# A minibinder against a stress-response A/B barrel protein

The starting design is an 83-residue helical minibinder that rests its second helix, fifth helix and C-terminal tail against a stress-response A/B barrel domain-containing protein from Bacillota.

Target: MKHCILAKYTADAYSRRAELLPRVREIFSAAAEIPGVTGAEVFPNCVDRSNRYDVLIVLEMARDALAAYDESAMHHRWKDEFGPLLEQKAIFDFE

Starting design: VSERLERLLRRIAEDVSDSDAERAVDFMERFASPRLVRRFRRRLRRTGDARGELLRFVEDVRRELPSAEAERKLKRLRIYLTD

A model of the two together, with the target as the first chain:
């Protein structure tokens, strides 16, 4: 299963998106330590139009690993550090 | 507070873990009255029902804060809870 996170920064955070990208990558570099998660990739948006999300995060995982991901320290760091910086977030899961 | 936002929060709360409910209210301390967060924490200690107390917290924000302020704060809560 691929667990996909689309995130859109607030206007203030958007101006720092290039500085924020390494931190997003650092947080998700720990994802493979979670049982059932094989890895994560982080993609910055490449088309600068106002109706786009700013970053896509794709985790490769077993479907039953979602609970372990939800409770993980790296997931909590993502939510706590980036929650204040986002104005939109969406989840899309597929196989 | 819009009916759409309230319905969405109710649906999300059905799936949220107890740990995430508690963390979401802690996150809201930056944006909500400290009094409302302390009330949630007291209730949670008594009931152990983090999802139920999260929904009471949402209602407290809606009733006790000005409508526009409540809308903004509950939108931030929804984003945090979107997993």
């Amino acid at each position: 299963m691929k667990h996909c996170i689309l995130a859109k920064y607030t206007a203030d955070a958007y101006s720092r998106r290039a500085e924020l990208l390494p931190r997003v990558r650092e947080i998700f570099s720990a994802a493979a330590e979670i049982p059932g998660v094989t890895g994560a990739e982080v993609f910055p948006n490449c088309v600068d139009r106002s109706n786009r999300y700013d970053v896509l995060i794709v985790l490769e995982m077993a479907r039953d690993a979602l609970a372990a991901y939800d409770e993980s320290a790296m997931h909590h760091r993502w939510k706590d550090e980036f929650g204040p910086l986002l104005e939109q977030k969406a989840i899309f899961d597929f196989e | 507070v819009s009916e759409r936002l309230e319905r969405l929060l109710r649906r999300i709360a059905e799936d949220v873990s107890d740990s995430d409910a508690e963390r979401a209210v802690d996150f809201m301390e930056r944006f909500a009255s400290p009094r409302l967060v302390r009330r949630f924490r007291r209730r949670l200690r008594r009931t152990g029902d983090a999802r139920g107390e999260l929904l009471r917290f949402v209602e407290d924000v809606r009733r006790e804060l000005p409508s526009a302020e409540a809308e903004r704060k509950l939108k931030r809560l929804r984003i945090y809870l979107t997993d």

In and just before helix 2, binder Ser17, Ser19, Asp20 and Arg23 meet a polar, helical patch of target Glu71, His76, Lys79 and Asp80. Binder Phe27 covers target Gly83 and Pro84, while binder Ile79 and Thr82 form backbone hydrogen bonds with a target strand at Lys89. All structures and effects on binding here are computed, not measured.

## D83F

How does D83F stack up against the starting design on predicted binding? Far behind it. The binder's terminal Asp83 hydrogen-bonds to target His75 and forms a salt bridge with target Lys79. A phenyl ring can do neither, which may explain why no reliable pose emerges.

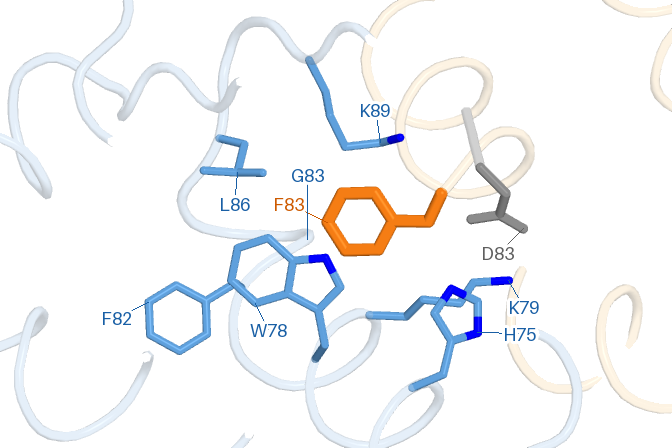
D83F near target His75 and Lys79, with the old side chain gray, the new one orange and target residues blue. Throughout, dashed lines are the polar contacts of just the one model drawn; the description keeps to bonds found in a majority of the models.

## S19Y

Is predicted binding impaired by S19Y? No, it's preserved. This helix 2 position trades a hydrogen bond to target Glu71 for packing against target His76, apparently an even exchange. The starting design stays.

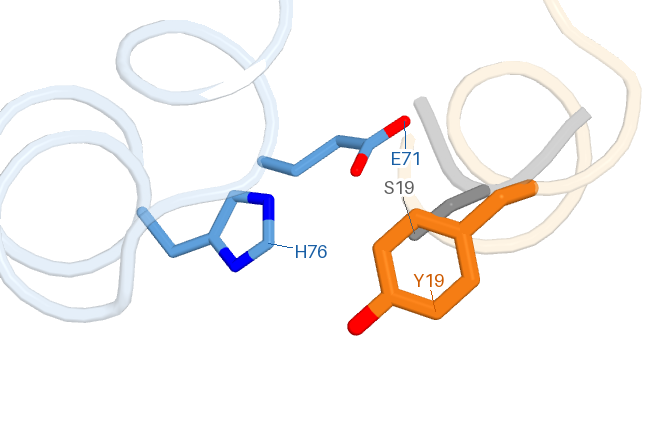
S19Y with target Glu71 and His76.

## F27K + I79V + Y80E

Is F27K + I79V + Y80E bad news for modelled binding? Yes, it suffers badly, and the binder's placement becomes uncertain. Two aromatics turn into charged residues, and the isoleucine against target Leu86, Glu87 and Lys89 shrinks. Lost nonpolar packing is a plausible cause, though no single replacement can be blamed.

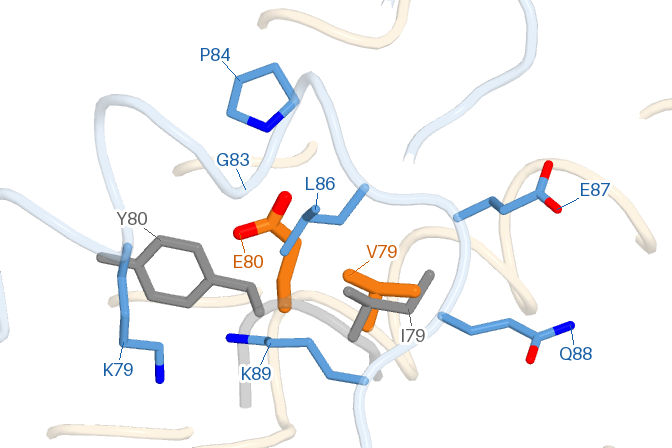
I79V and Y80E with target Lys79, Leu86, Glu87 and Lys89.

## F27T + R76W + D83W

Where does F27T + R76W + D83W stand against the running best on predicted binding? Far behind, with no dependable pose. The design gives up the Phe27 ring, the terminal side chain's salt bridge and the helix 5 arginine that hydrogen-bonds to the backbone of target Pro84. Any of these could matter.

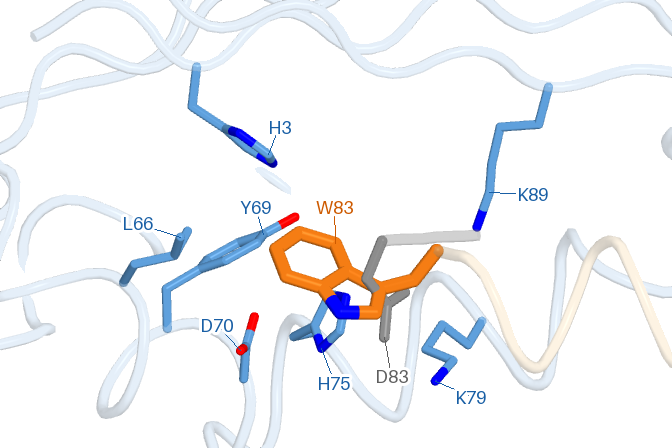
D83W with target His3, Asp70, His75 and Lys79.

## Y80W

Does Y80W impair computed binding? Not at all; it's enhanced. On helix 5, tryptophan keeps tyrosine's packing and backbone hydrogen bond with target Lys79, but drops its hydrogen bond to target Asp80. The binder's tail also loses a backbone bond to target His3. The broader ring may cover the lysine's hydrocarbon stem better, although the contacts show no clear gain. This becomes the running best.

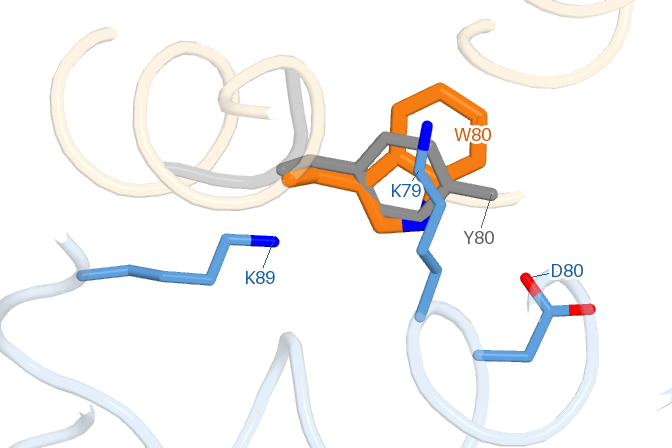
Y80W with target Lys79, Asp80 and Lys89.

## R23Y + R30K + W80Y

Does R23Y + R30K + W80Y spell trouble for predicted binding? Yes, it falls sharply, leaving no trustworthy pose. In the running best, binder Arg23 forms a salt bridge with target Asp80, and binder Arg30 bonds to that residue's backbone. Changing both while reverting the tryptophan may loosen the hold of both helices.

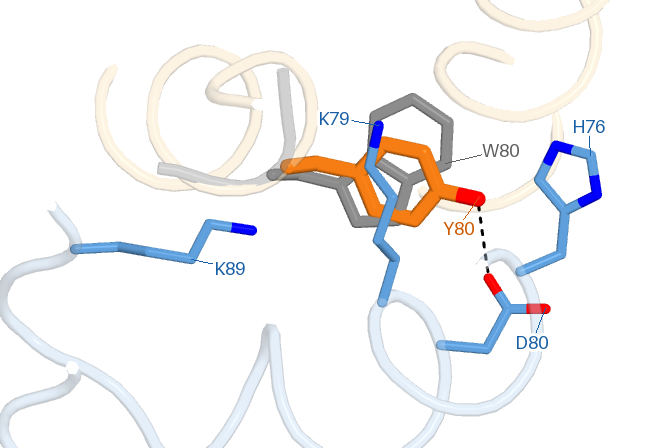
W80Y with target His76, Lys79 and Asp80.

## R10E

How does R10E compare with the running best on expected binding? Roughly level, and it is not kept. Neither side chain at this helix 1 position steadily touches the target, which probably explains why reversing the charge matters little.

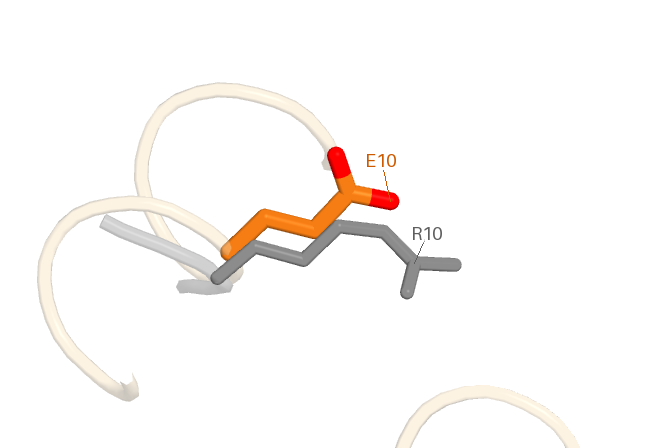
R10E, with no target residue close enough to draw.

## T82I

Is modelled binding impaired by T82I? Yes, impaired. Isoleucine retains the tail's contacts with target Lys89 and adds packing against target Ile91. Elsewhere, binder Ser17 loses its hydrogen bond to target Glu71, and binder Asp83 stops packing against target Lys79. Those losses may outweigh the local gain.

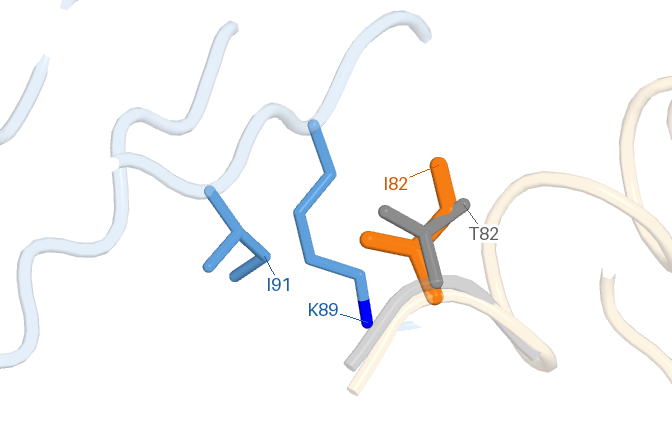
T82I with target Lys89 and Ile91.

## S19N + D20T + W80D

Is S19N + D20T + W80D bad news for predicted binding? Yes, very bad, and no convincing complex forms. Target Lys79 is deprived of both its salt-bridge partner on helix 2, binder Asp20, and the ring of binder Trp80. That double loss is a possible explanation.

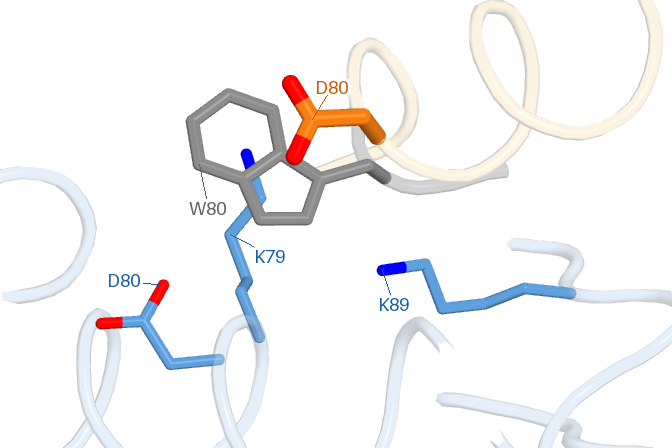
W80D with target Lys79, Asp80 and Lys89.

## R23S + R78W + T82E

How does R23S + R78W + T82E stack up against the running best on computed binding? Behind it. Binder Ser23 only grazes target His76 and cannot form a salt bridge with target Asp80. Binder Trp78 finds no steady partner, while Glu82 keeps the contacts with target Lys89. A new salt bridge from binder Lys75 to target Glu87 seems insufficient compensation, especially as binder Asp20 loses its own to target Lys79.

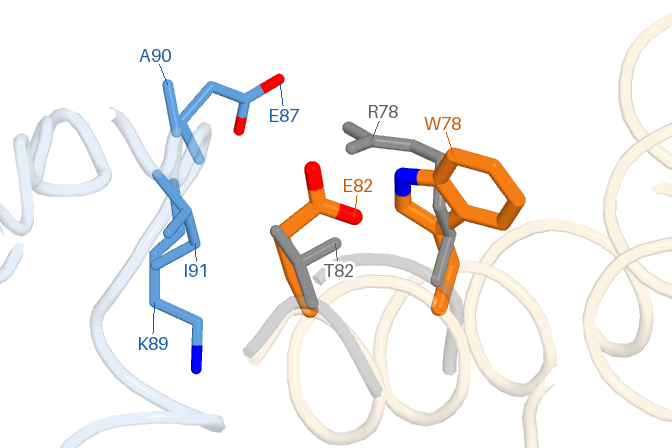
T82E and R78W with target Glu87, Lys89 and Ile91.

## D20F

Does D20F weaken predicted binding? Yes, it does. The ring lies against target Asp70, His75 and His76 and removes a like-charge approach to target Glu71, but sacrifices the salt bridge to target Lys79. On this polar patch, the charge pair appears to be worth more.

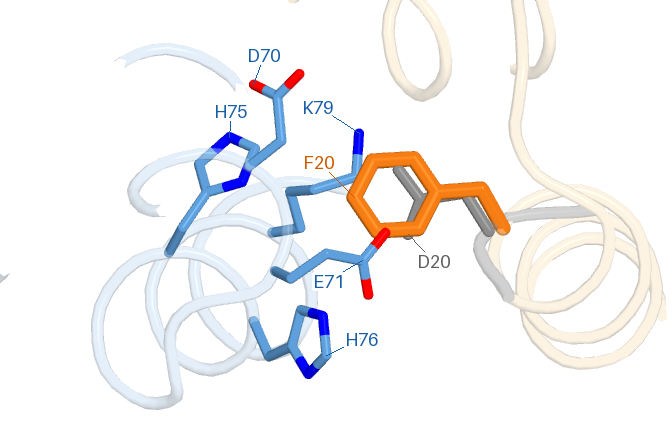
D20F with target Asp70, Glu71, His75, His76 and Lys79.

## D83E

Is D83E a setback for modelled binding? Yes, binding suffers. Glutamate keeps the salt bridge to target Lys79 and remains near the negative target Asp70, but loses the packing against that lysine and the hydrogen bond to target His75. The extra methylene probably spoils a close fit.

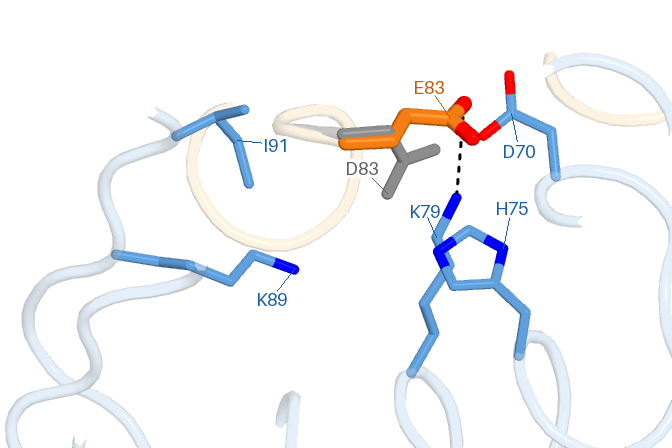
D83E with target Asp70, His75 and Lys79.

## R23S + R76W + W80D

Where does R23S + R76W + W80D fall relative to the running best on predicted binding? Behind it. Replacing the arginines removes a salt bridge to target Asp80 and a hydrogen bond to the backbone of target Pro84, leaving glancing contacts. The binder's new Asp80 still packs and backbone-bonds with target Lys79, so those contacts do not strictly require a ring.

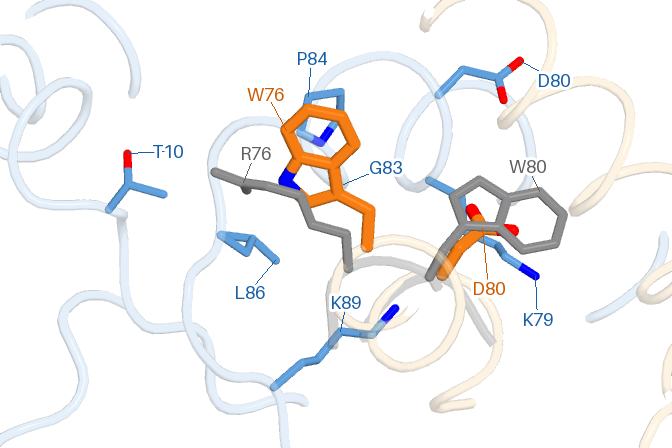
W80D and R76W with target Lys79, Gly83 and Pro84.

## R76K + R78K + D83N

Is expected binding impaired by R76K + R78K + D83N? Not at all; it's enhanced. Binder Lys76 hydrogen-bonds to the backbones of both target Pro84 and Leu86, while binder Lys78 only brushes target Lys89, as the arginine does. Binder Asn83 hydrogen-bonds to target Lys79 without placing a negative side chain beside target Asp70. The added bond and eased repulsion may both help, despite lost salt bridges at binder positions 23 and 83. All three replacements carry forward.

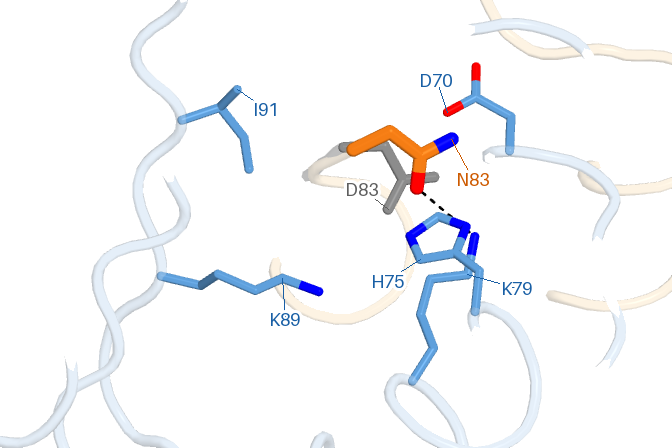
D83N with target Asp70, His75 and Lys79.

## D20E + I79E + W80Q

Is D20E + I79E + W80Q bad news for computed binding? Yes, it drops steeply, and the pose is unresolved. Two hydrophobic residues on helix 5 turn polar, and binder Glu79 would bring a negative charge toward target Leu86 and Glu87. The effect of lengthening binder Asp20 cannot be separated out.

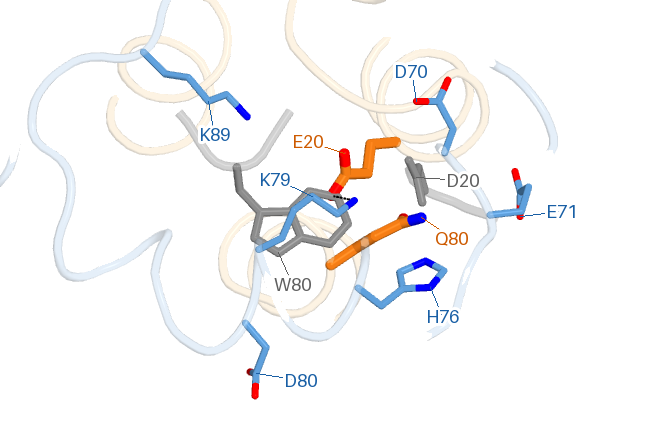
D20E and W80Q with target Glu71, His76, Lys79 and Asp80.

## F27A + W80Y + N83D

How does F27A + W80Y + N83D fare against the running best on predicted binding? It lands far behind. Binder Ala27 no longer reaches target Asp80, Gly83 or Pro84, and binder Tyr80 lacks the hydrogen bond that tryptophan now makes to target Asp80. Binder Asp83 restores the like charge beside target Asp70, and binder Asp20 loses its bonds to target His76 and Lys79. The damage is probably shared.

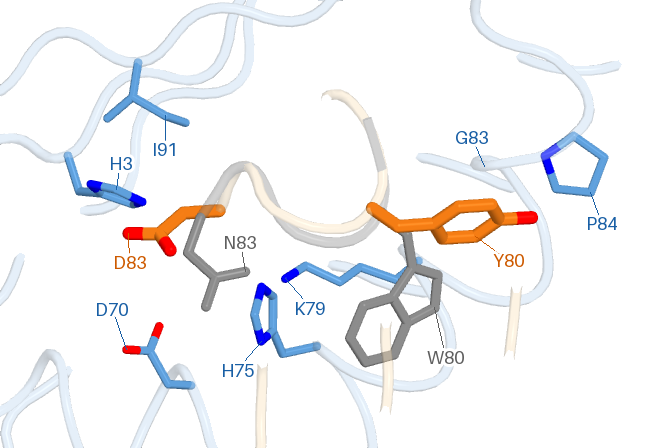
N83D and W80Y with target Asp70, His75, Lys79 and Gly83.

## R30M + I79N + W80R

Does R30M + I79N + W80R impair modelled binding? Yes, severely, with no credible docking. Binder Arg30 only skims the target in the running best, so the other replacements are likelier causes: asparagine removes a nonpolar partner for target Leu86, and arginine would put positive charge beside target Lys79.

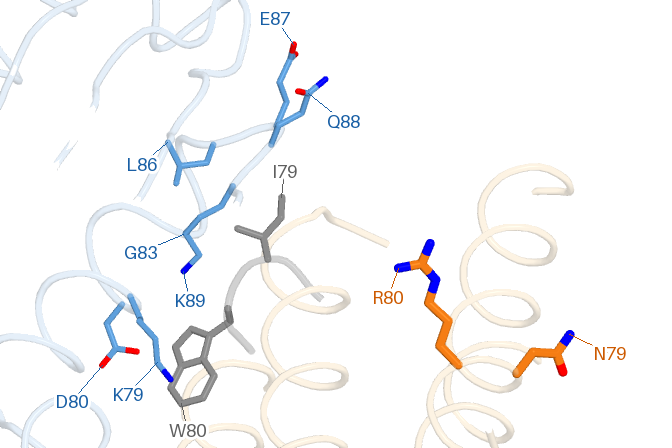
I79N and W80R laid onto the earlier design's pose, with target Lys79, Leu86 and Lys89.

## E6R + A32V + L44V

Is E6R + A32V + L44V bad news for predicted binding? No, good news: it rises, and all three replacements are kept. They lie in helix 1, a loop and helix 3, with no steady target contact before or after. Binder Trp80 even loses its backbone bond to target Lys79, so the contacts do not explain the gain.

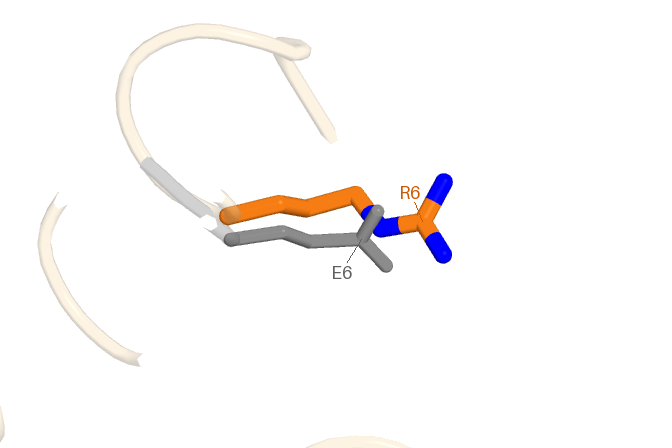
E6R, with no target residue near enough to show.

## R23K + F27Q + N83H

How does R23K + F27Q + N83H stack up against the running best on computed binding? Far behind it, without a reliable pose. The replaced residues pack against target His76, cover target Gly83 and Pro84, and hydrogen-bond to target Lys79, respectively. Losing the Phe27 ring fits earlier declines, but is again not isolated.

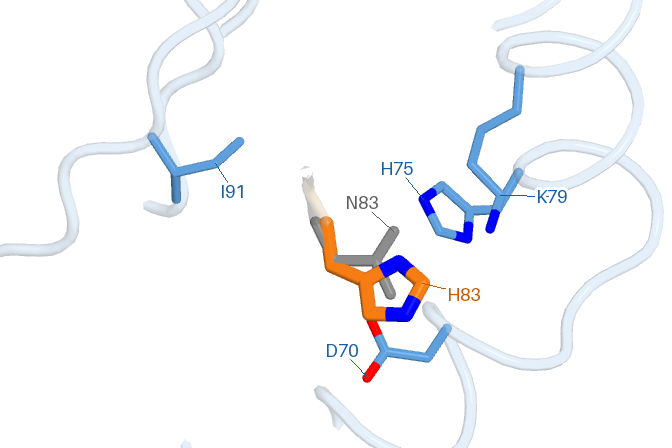
N83H with target Asp70, His75 and Lys79.

## What this target wants from a binder

The overall best design carries E6R + A32V + L44V + R76K + R78K + Y80W + D83N. It is predicted to bind far better than the start, with a confidently modelled interface.

Final design: VSERLRRLLRRIAEDVSDSDAERAVDFMERFVSPRLVRRFRRRVRRTGDARGELLRFVEDVRRELPSAEAERKLKKLKIWLTN

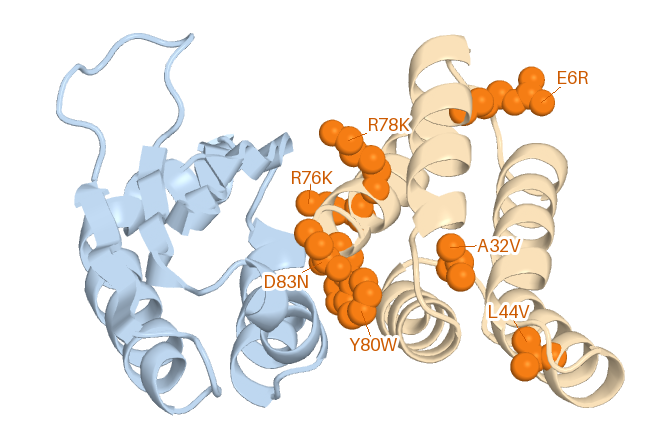
The final complex, with the target pale blue, the binder pale orange and side chains that differ from the start as orange spheres.

The predictions favor a hydrophobic center: binder Phe27 over target Gly83 and Pro84, binder Ile79 against target Leu86 and the adjoining strand, and binder Trp80 along target His76 and Lys79. Only the tryptophan's benefit is shown alone. Every design replacing Phe27 or Ile79 fares far worse, but each carries other replacements too.

Around that center, they favor well-fitted polar groups. Binder Asp20 pairs with target Lys79, binder Arg23 lies against target His76, binder Lys76 reaches the target backbone at Pro84 and Leu86, and binder Thr82 holds the target strand at Lys89. Binder position 83 seems to suit a short hydrogen-bonding side chain: aspartate beats glutamate and phenylalanine, and asparagine belongs to an improved combination.

The predictions disfavor shrinking or charging the center, and swapping polar residues at binder positions 20, 82 or 83 for hydrophobic ones, even where that adds packing.